Q: The target is the N6 adenine-specific DNA methyltransferase N-terminal domain-containing protein from Streptococcus thermophilus.

Target sequence: MWALLNQTRGQIGLTAYKDYIFGLLFYKYLSEKATQWLGEVLRGDTWENVYGQDPVRALDYMKQKLGYAIQPKEFFKDWEAAIHEERFNIPMISDSFGHFNQQIVFEAKDDFEGIFDGMRFDSSDLGSNAQARASVMISMIELLSAP

Starting minibinder: DEDDSELYDEAMEIKEELKELMKKISENDLDQETDRLFKRIIKKLRKRLSDEEVEELVDEPEFNNSFIDVLRAFVKIIERIIEELEKEDEEEDD

This is the structural model for those sequences.
Amino acid sequence: MWALLNQTRGQIGLTAYKDYIFGLLFYKYLSEKATQWLGEVLRGDTWENVYGQDPVRALDYMKQKLGYAIQPKEFFKDWEAAIHEERFNIPMISDSFGHFNQQIVFEAKDDFEGIFDGMRFDSSDLGSNAQARASVMISMIELLSAP
Amino acid sequence: DEDDSELYDEAMEIKEELKELMKKISENDLDQETDRLFKRIIKKLRKRLSDEEVEELVDEPEFNNSFIDVLRAFVKIIERIIEELEKEDEEEDD
């Protein structure tokens, strides 16, 4: 793991890795904050069930309270689970950020401006093909994950 | 010397912001102001930390634990920077 990350870092600028590490860390923060809030407001129901009943209303409620929303299966912990189950791929994370950006209310756009700008999931700096890029992203996510 | 003074002031500011964020997290005071505070901290750290300092950060034992532990790892790195800058000032006074 460290050997792969160190080798890739030697091939691309560490500034690119800093953008991913810090962007992922911030998304992890937002994921955990949202999870904690959902635990307080859902009172035993699940986000998956609430979202499944009425996705538009569920997302609007989260956006109203948090200023952003995260769909089921798009939390940082969901990427960790996919990695553990050996099913993680680049669309999982790139789609999550695409949906996240759509869910930012206008009033909160300044809260998140620029924080994710250096995170390009199709960049050759990350890898020459989707599998290589996924391997690098797995390494970065695991650096931010509890053992 | 002026660059070192600006660097010291930045490091002290980041340290104070980290303490404020840790307090908000520990008090479960997680609102949009907390999001803005953390964003400010991350932007400053991303600009300020060298490649070696980022490597030290991710190697800290606390880095991949709870979020409060991650913030403690940030504080440790910032405190090392502050200590090094203060040490340099002492050596220049000789």

A: All the structures and binding effects discussed here are computed predictions, with no laboratory measurement behind them.

Q: The first trial takes the starting design as its template and makes the edit L30F. This binder loop leucine rests against the target's K33. What happens?

A: Predicted affinity falls, so the template stays. The phenylalanine still meets K33, but the binder's D35 stops packing against the target's Y29. The ring may disturb its neighbours without finding a new partner.

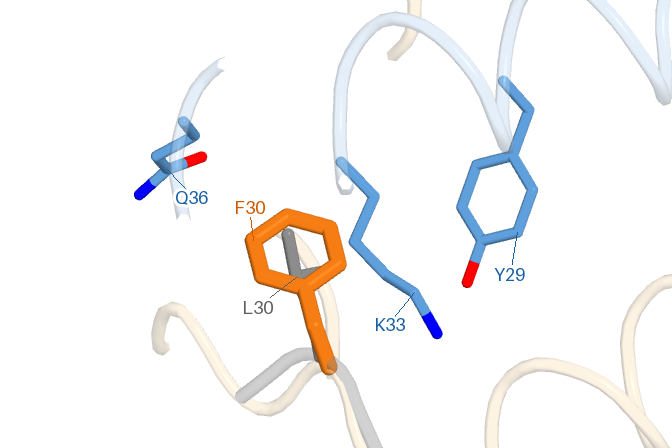
L30F near the target's Y29, K33 and Q36, with the old side chain gray, the new one orange and target residues blue. In every panel, a dashed line is a polar contact in that particular model; a bond that most other predictions lack is treated as absent in the text.

Q: What about D35E with F38Y, in the binder's second helix? D35 hydrogen-bonds to the target's Y29 and forms a salt bridge with K33, while F38 lies against L25, F26 and Y29.

A: The pair is predicted to destabilize the complex greatly and is dropped. The binder's E35 keeps the salt bridge but loses Y29, and Y38 loses L25. A longer acid may fit poorly, or a hydroxyl may be unwelcome on this hydrophobic patch; the trial cannot separate them.

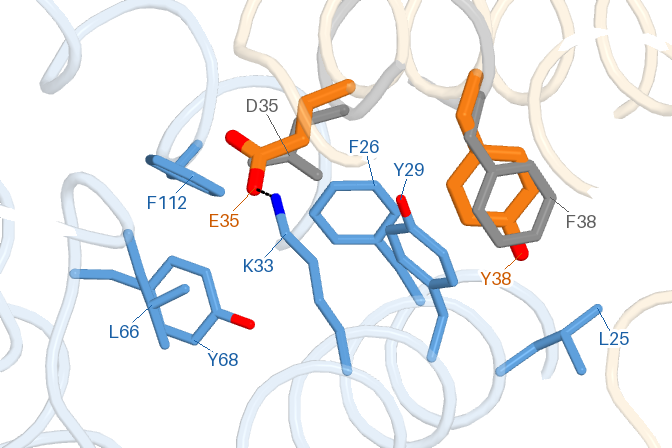
D35E and F38Y with the target's L25, F26, Y29 and K33.

Q: Next is K39A, on the same helix. The lysine touches the target's F26, D111, F112 and I115 and hydrogen-bonds to the backbone of D110.

A: This design is expected to be a stronger binder and becomes the template. Alanine keeps F26, D111 and F112, giving up I115 and the hydrogen bond. The binder's D35 now reaches the target's F112, and Q32 reaches G67. A small side chain plausibly lets the helix settle more comfortably.

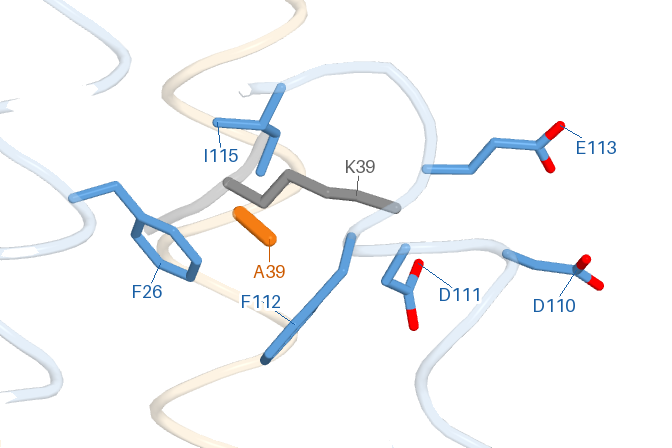
K39A beside the target's F26, D110, D111, F112 and I115.

Q: How does R46K fare? The arginine's backbone hydrogen-bonds to the target's K18, and the residue touches D19, F22 and I115 and bonds to the backbones of G114 and I115.

A: It is predicted to be harmless but no improvement, so arginine stays. Lysine keeps those hydrogen bonds and forms a salt bridge with the target's D19, while packing against I115 is lost. Arginine's particular head group seems unnecessary.

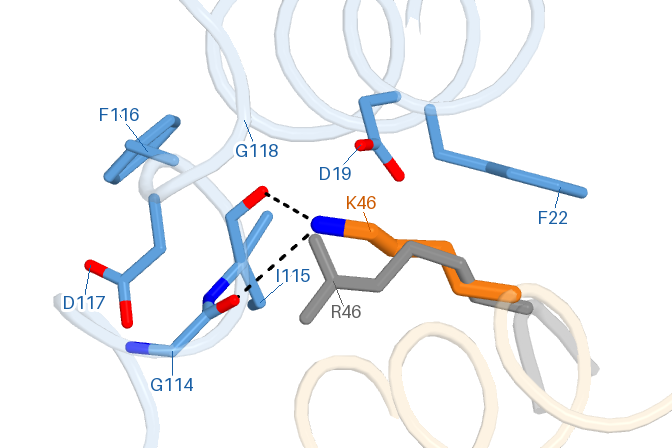
R46K with the target's D19, F22, G114 and I115.

Q: And I78V, in the binder's fourth helix, where isoleucine has no lasting contact with the target?

A: Predicted affinity is about the same, and the template is unchanged. Valine makes no lasting contact either, so the interface probably does not register the missing carbon.

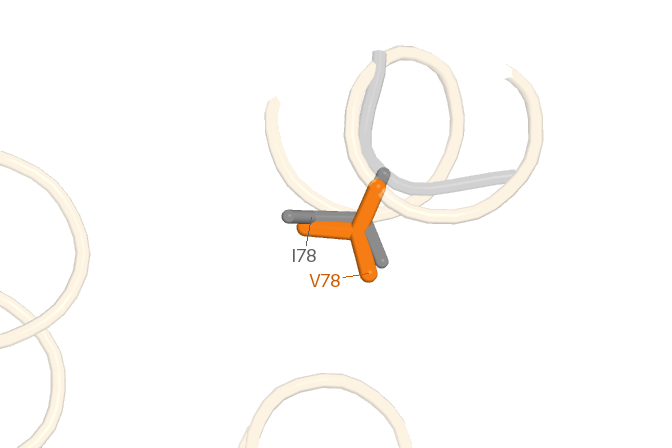
I78V, with no target residue near enough to be drawn.

Q: L49Y changes a binder loop residue whose backbone hydrogen-bonds to the target's K18. What follows?

A: By the model, the design is less likely to bind, and leucine stays. Tyrosine keeps the bond and adds contact with the target's F22, but farther away the binder's N28 loses its hydrogen bond to the target's Q36. Accommodating the ring may shift the binder, though the local contacts do not explain the result.

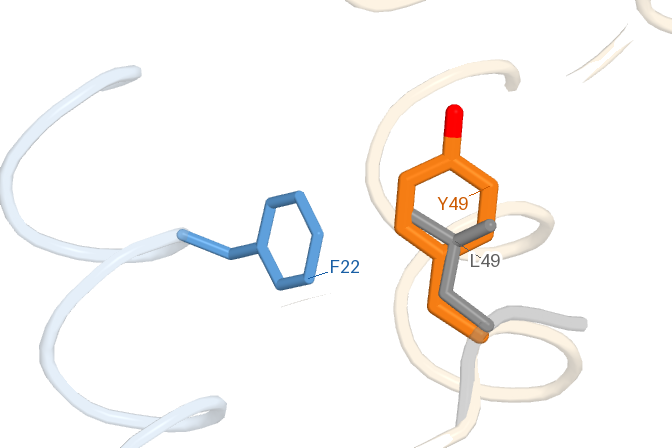
L49Y next to the target's F22.

Q: Now R36K comes with E55K. The binder's R36 touches the target's E107 and D111 and bonds to the E107 backbone. E55, in the third helix, only grazes the target's R9.

A: Together they are predicted to stabilize the complex, and both enter the template. K36 keeps only D111, while K55 lies against the target's Y17 despite the like charge of R9 nearby. The binder's D51 also gains Y17, and F38 regains L25. Better packing may outweigh the repulsion, but neither edit can be credited alone.

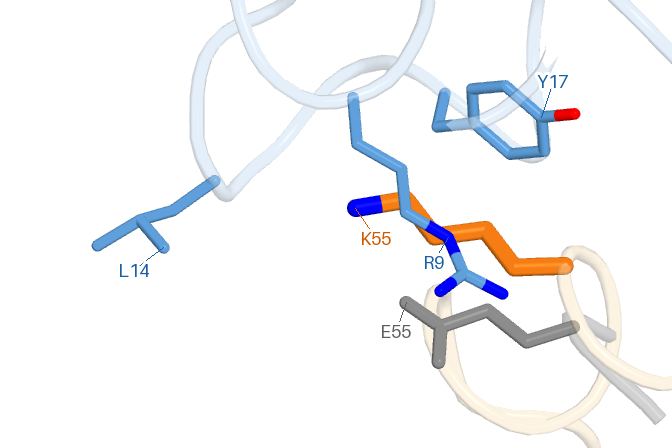
E55K with the target's R9, L14 and Y17.

Q: What does F74I do? This ring on the binder's fourth helix meets the target's F22 and L25.

A: Predicted affinity hardly moves, and the edit is not kept. Isoleucine has no steady contact with the target. The ring may be dispensable because other binder residues also cover F22 and L25.

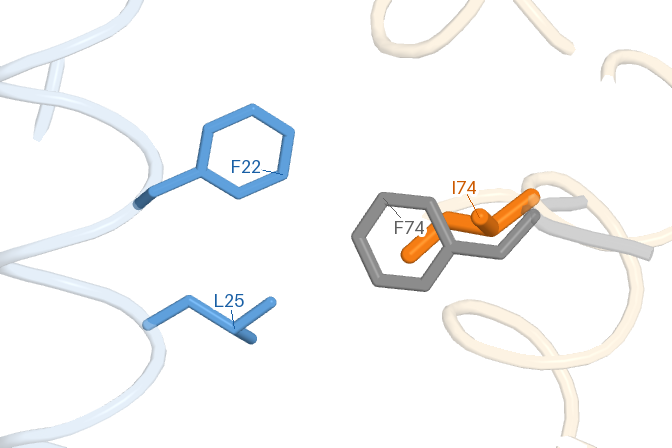
F74I beside the target's F22 and L25.

Q: The next trial pairs L30F with S50D. The binder's L30 still rests on the target's K33, and loop residue S50 just brushes K18.

A: The result is expected to be a weaker binder and is set aside. F30 keeps K33, and D50 finds no steady partner. The binder's N28 loses its bond to the target's Q36, and F38 loses L25. This agrees with the earlier prediction for L30F alone, but leaves the effect of S50D unknown.

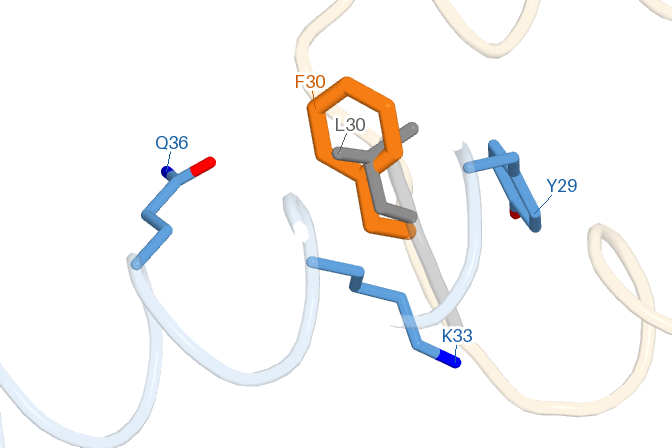
L30F with the target's Y29, K33 and Q36.

Q: What about A39K, restoring the original lysine? In this template the alanine touches only the target's F26.

A: Predicted affinity falls sharply, so alanine stays. Lysine adds the target's D111, F112 and I115 and bonds to the backbones of D110 and D111. However, the binder's K43 loses its bonds to those same backbones, and D35 loses F112. The long side chain appears to displace its neighbours from their partners.

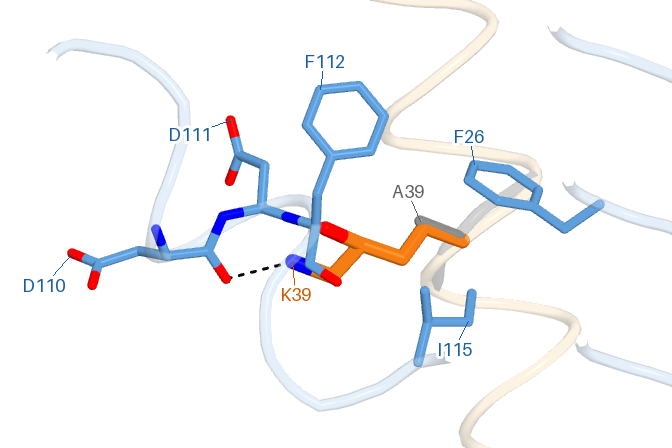
A39K among the target's F26, D110, D111, F112 and I115.

Q: And A39L, replacing that alanine against the target's F26 with an uncharged side chain?

A: Leucine is predicted to be harmful and is not kept. It reaches the target's F26, D111, F112 and I115, but again the binder's D35 loses F112, and K43 loses its bond to D110. Since both lysine and leucine trail alanine, bulk is a likelier common cause than charge.

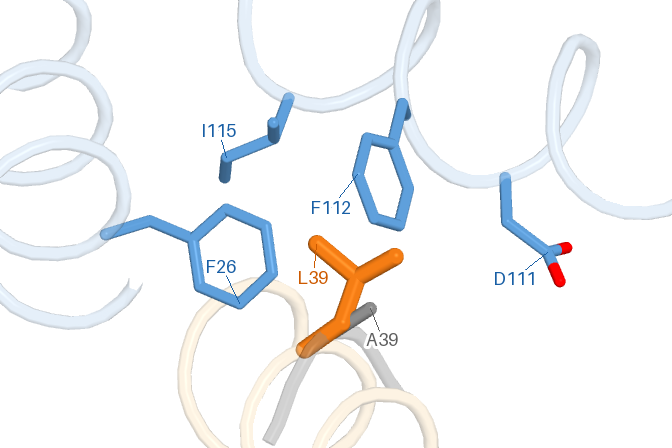
A39L among the target's F26, D111, F112 and I115.

Q: R46I is combined with D69S. The binder's R46 touches the target's K18, D19 and F22 and bonds to the backbones of G114 and I115, while D69 has no steady partner.

A: The predicted stability of the complex is about the same, and the template stands. I46 keeps the target's F22 and its own backbone bond to K18, but loses D19, G114 and I115. S69 stays clear of the target. Unless the serine compensates, position 46 seems not to need a positive charge.

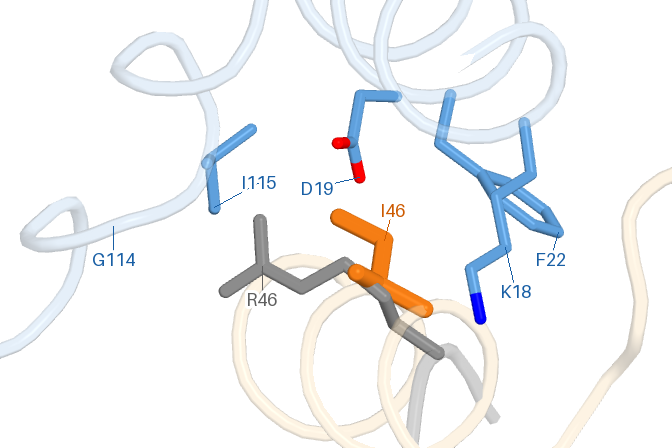
R46I with the target's K18, D19, F22, G114 and I115.

Q: How about V54I with V58E, in the binder's third helix? V54 sits against the target's Y17, K18, I21 and F22, and V58 against I21.

A: By the model, binding is about as likely as before, and neither edit is retained. I54 keeps the target's K18 and F22, while E58 touches L143 instead of I21. This part of the interface may be able to trade one contact for another.

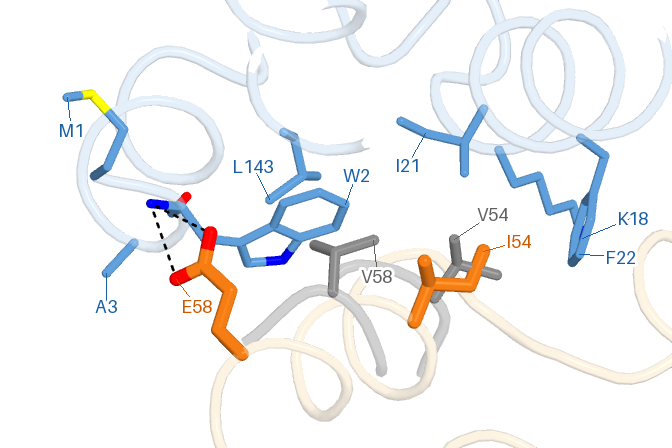
V54I and V58E near the target's K18, I21, F22 and L143.

Q: F74L again replaces the binder ring that meets the target's F22 and L25. What is the outcome?

A: It is predicted to be harmless, with no gain, so phenylalanine stays. Like isoleucine, leucine makes no steady target contact. Both results suggest that this ring contributes little to predicted affinity.

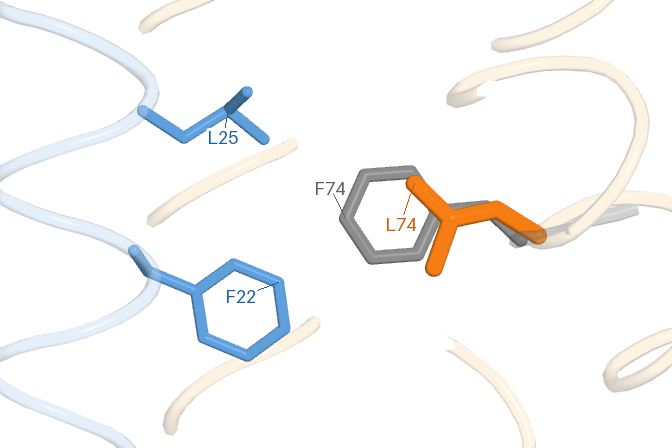
F74L beside the target's F22 and L25.

Q: Next come I42G and F67V. The binder's I42 rests on the target's F22 and F26, and F67 on L25, K28, Y29 and E32.

A: This design is expected to be a much weaker binder and is dropped. G42 only skims the target's F22 and I115, and V67 keeps just K28 and Y29. Both edits strip away hydrophobic surface, and glycine can also loosen a helix. Either or both could be responsible.

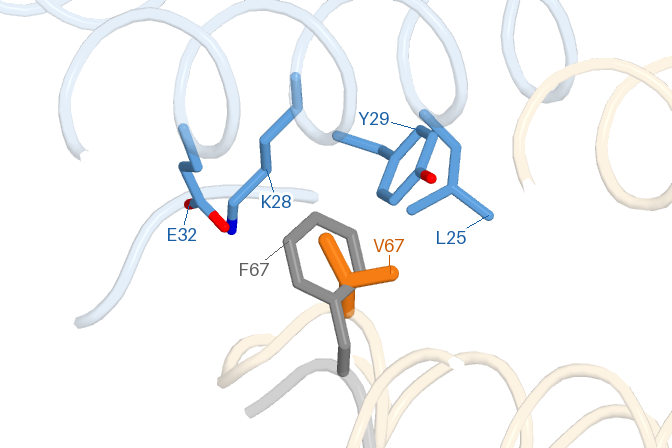
F67V with the target's L25, K28, Y29 and E32.

Q: What of K55R with N65A? The binder's K55 lies on the target's Y17 near R9, and loop residue N65 touches P147.

A: Predicted affinity is essentially level, and the template is unchanged. R55 keeps the target's Y17 and bonds to the L14 backbone. A65 trades P147 for L144 and forms a backbone bond to K28. Meanwhile the binder's F63 and N64 lose L144, so gains and losses may cancel.

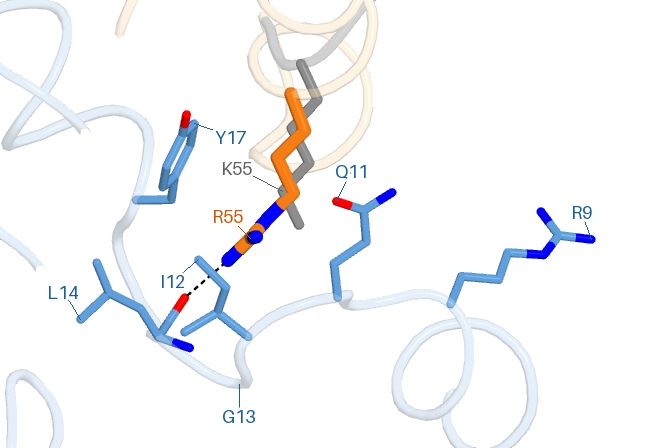
K55R near the target's R9, L14 and Y17.

Q: And N65D alone, where the binder's asparagine touches the target's P147?

A: The edit is predicted to be neutral and is not carried forward. Aspartate touches P147 too, and its similar shape probably preserves the fit.

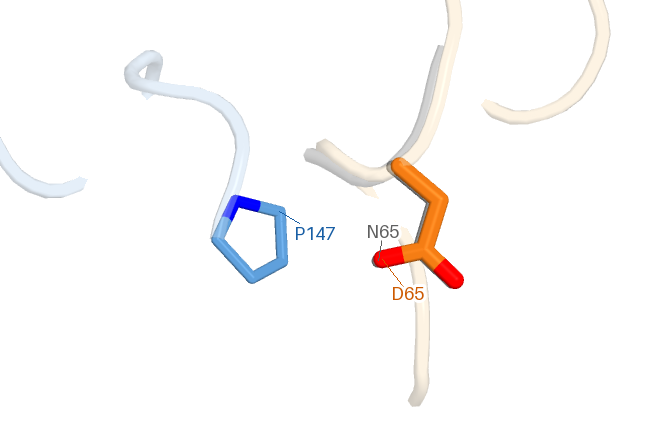
N65D next to the target's P147.

Q: Which design is best overall?

A: It is the template carrying R36K, K39A and E55K. It is expected to be a stronger binder than the starting design, and its interface is modelled with confidence.

Final sequence: DEDDSELYDEAMEIKEELKELMKKISENDLDQETDKLFARIIKKLRKRLSDEEVKELVDEPEFNNSFIDVLRAFVKIIERIIEELEKEDEEEDD

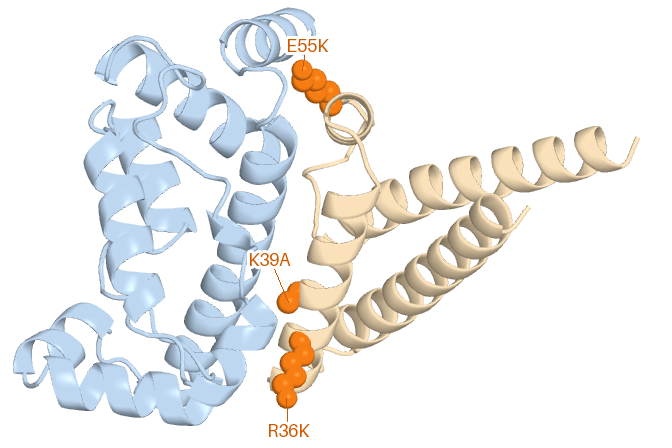
The whole final complex, with the target pale blue, the binder pale orange and side chains that differ from the start as orange spheres.

Q: What does this target want from a binder?

A: The predictions favor hydrophobic cover for the target's F22, L25, F26 and Y29, supplied by the binder's F38, I42 and F67. At one edge, the binder's D35 pairs with the target's Y29 and K33. These positions were tested only in pairs, so their separate worth is uncertain.

The clearest preference is for a small side chain at binder position 39. Alanine appears to leave room for the binder's D35 to reach the target's F112, and for K43 to bond to the backbones of D110 and D111. Lysines at binder positions 36 and 55, against the target's D111 and Y17, are favored as a pair. Binder positions 46, 54, 58, 65, 69, 74 and 78 tolerate the substitutions tried.

The predictions argue against lysine or leucine at binder position 39, phenylalanine at 30 and tyrosine at 49. They argue strongly against combining D35E with F38Y, or shrinking I42 and F67 together. On this surface, a side chain that touches more of the target can still lower predicted affinity, apparently by costing its neighbours their contacts.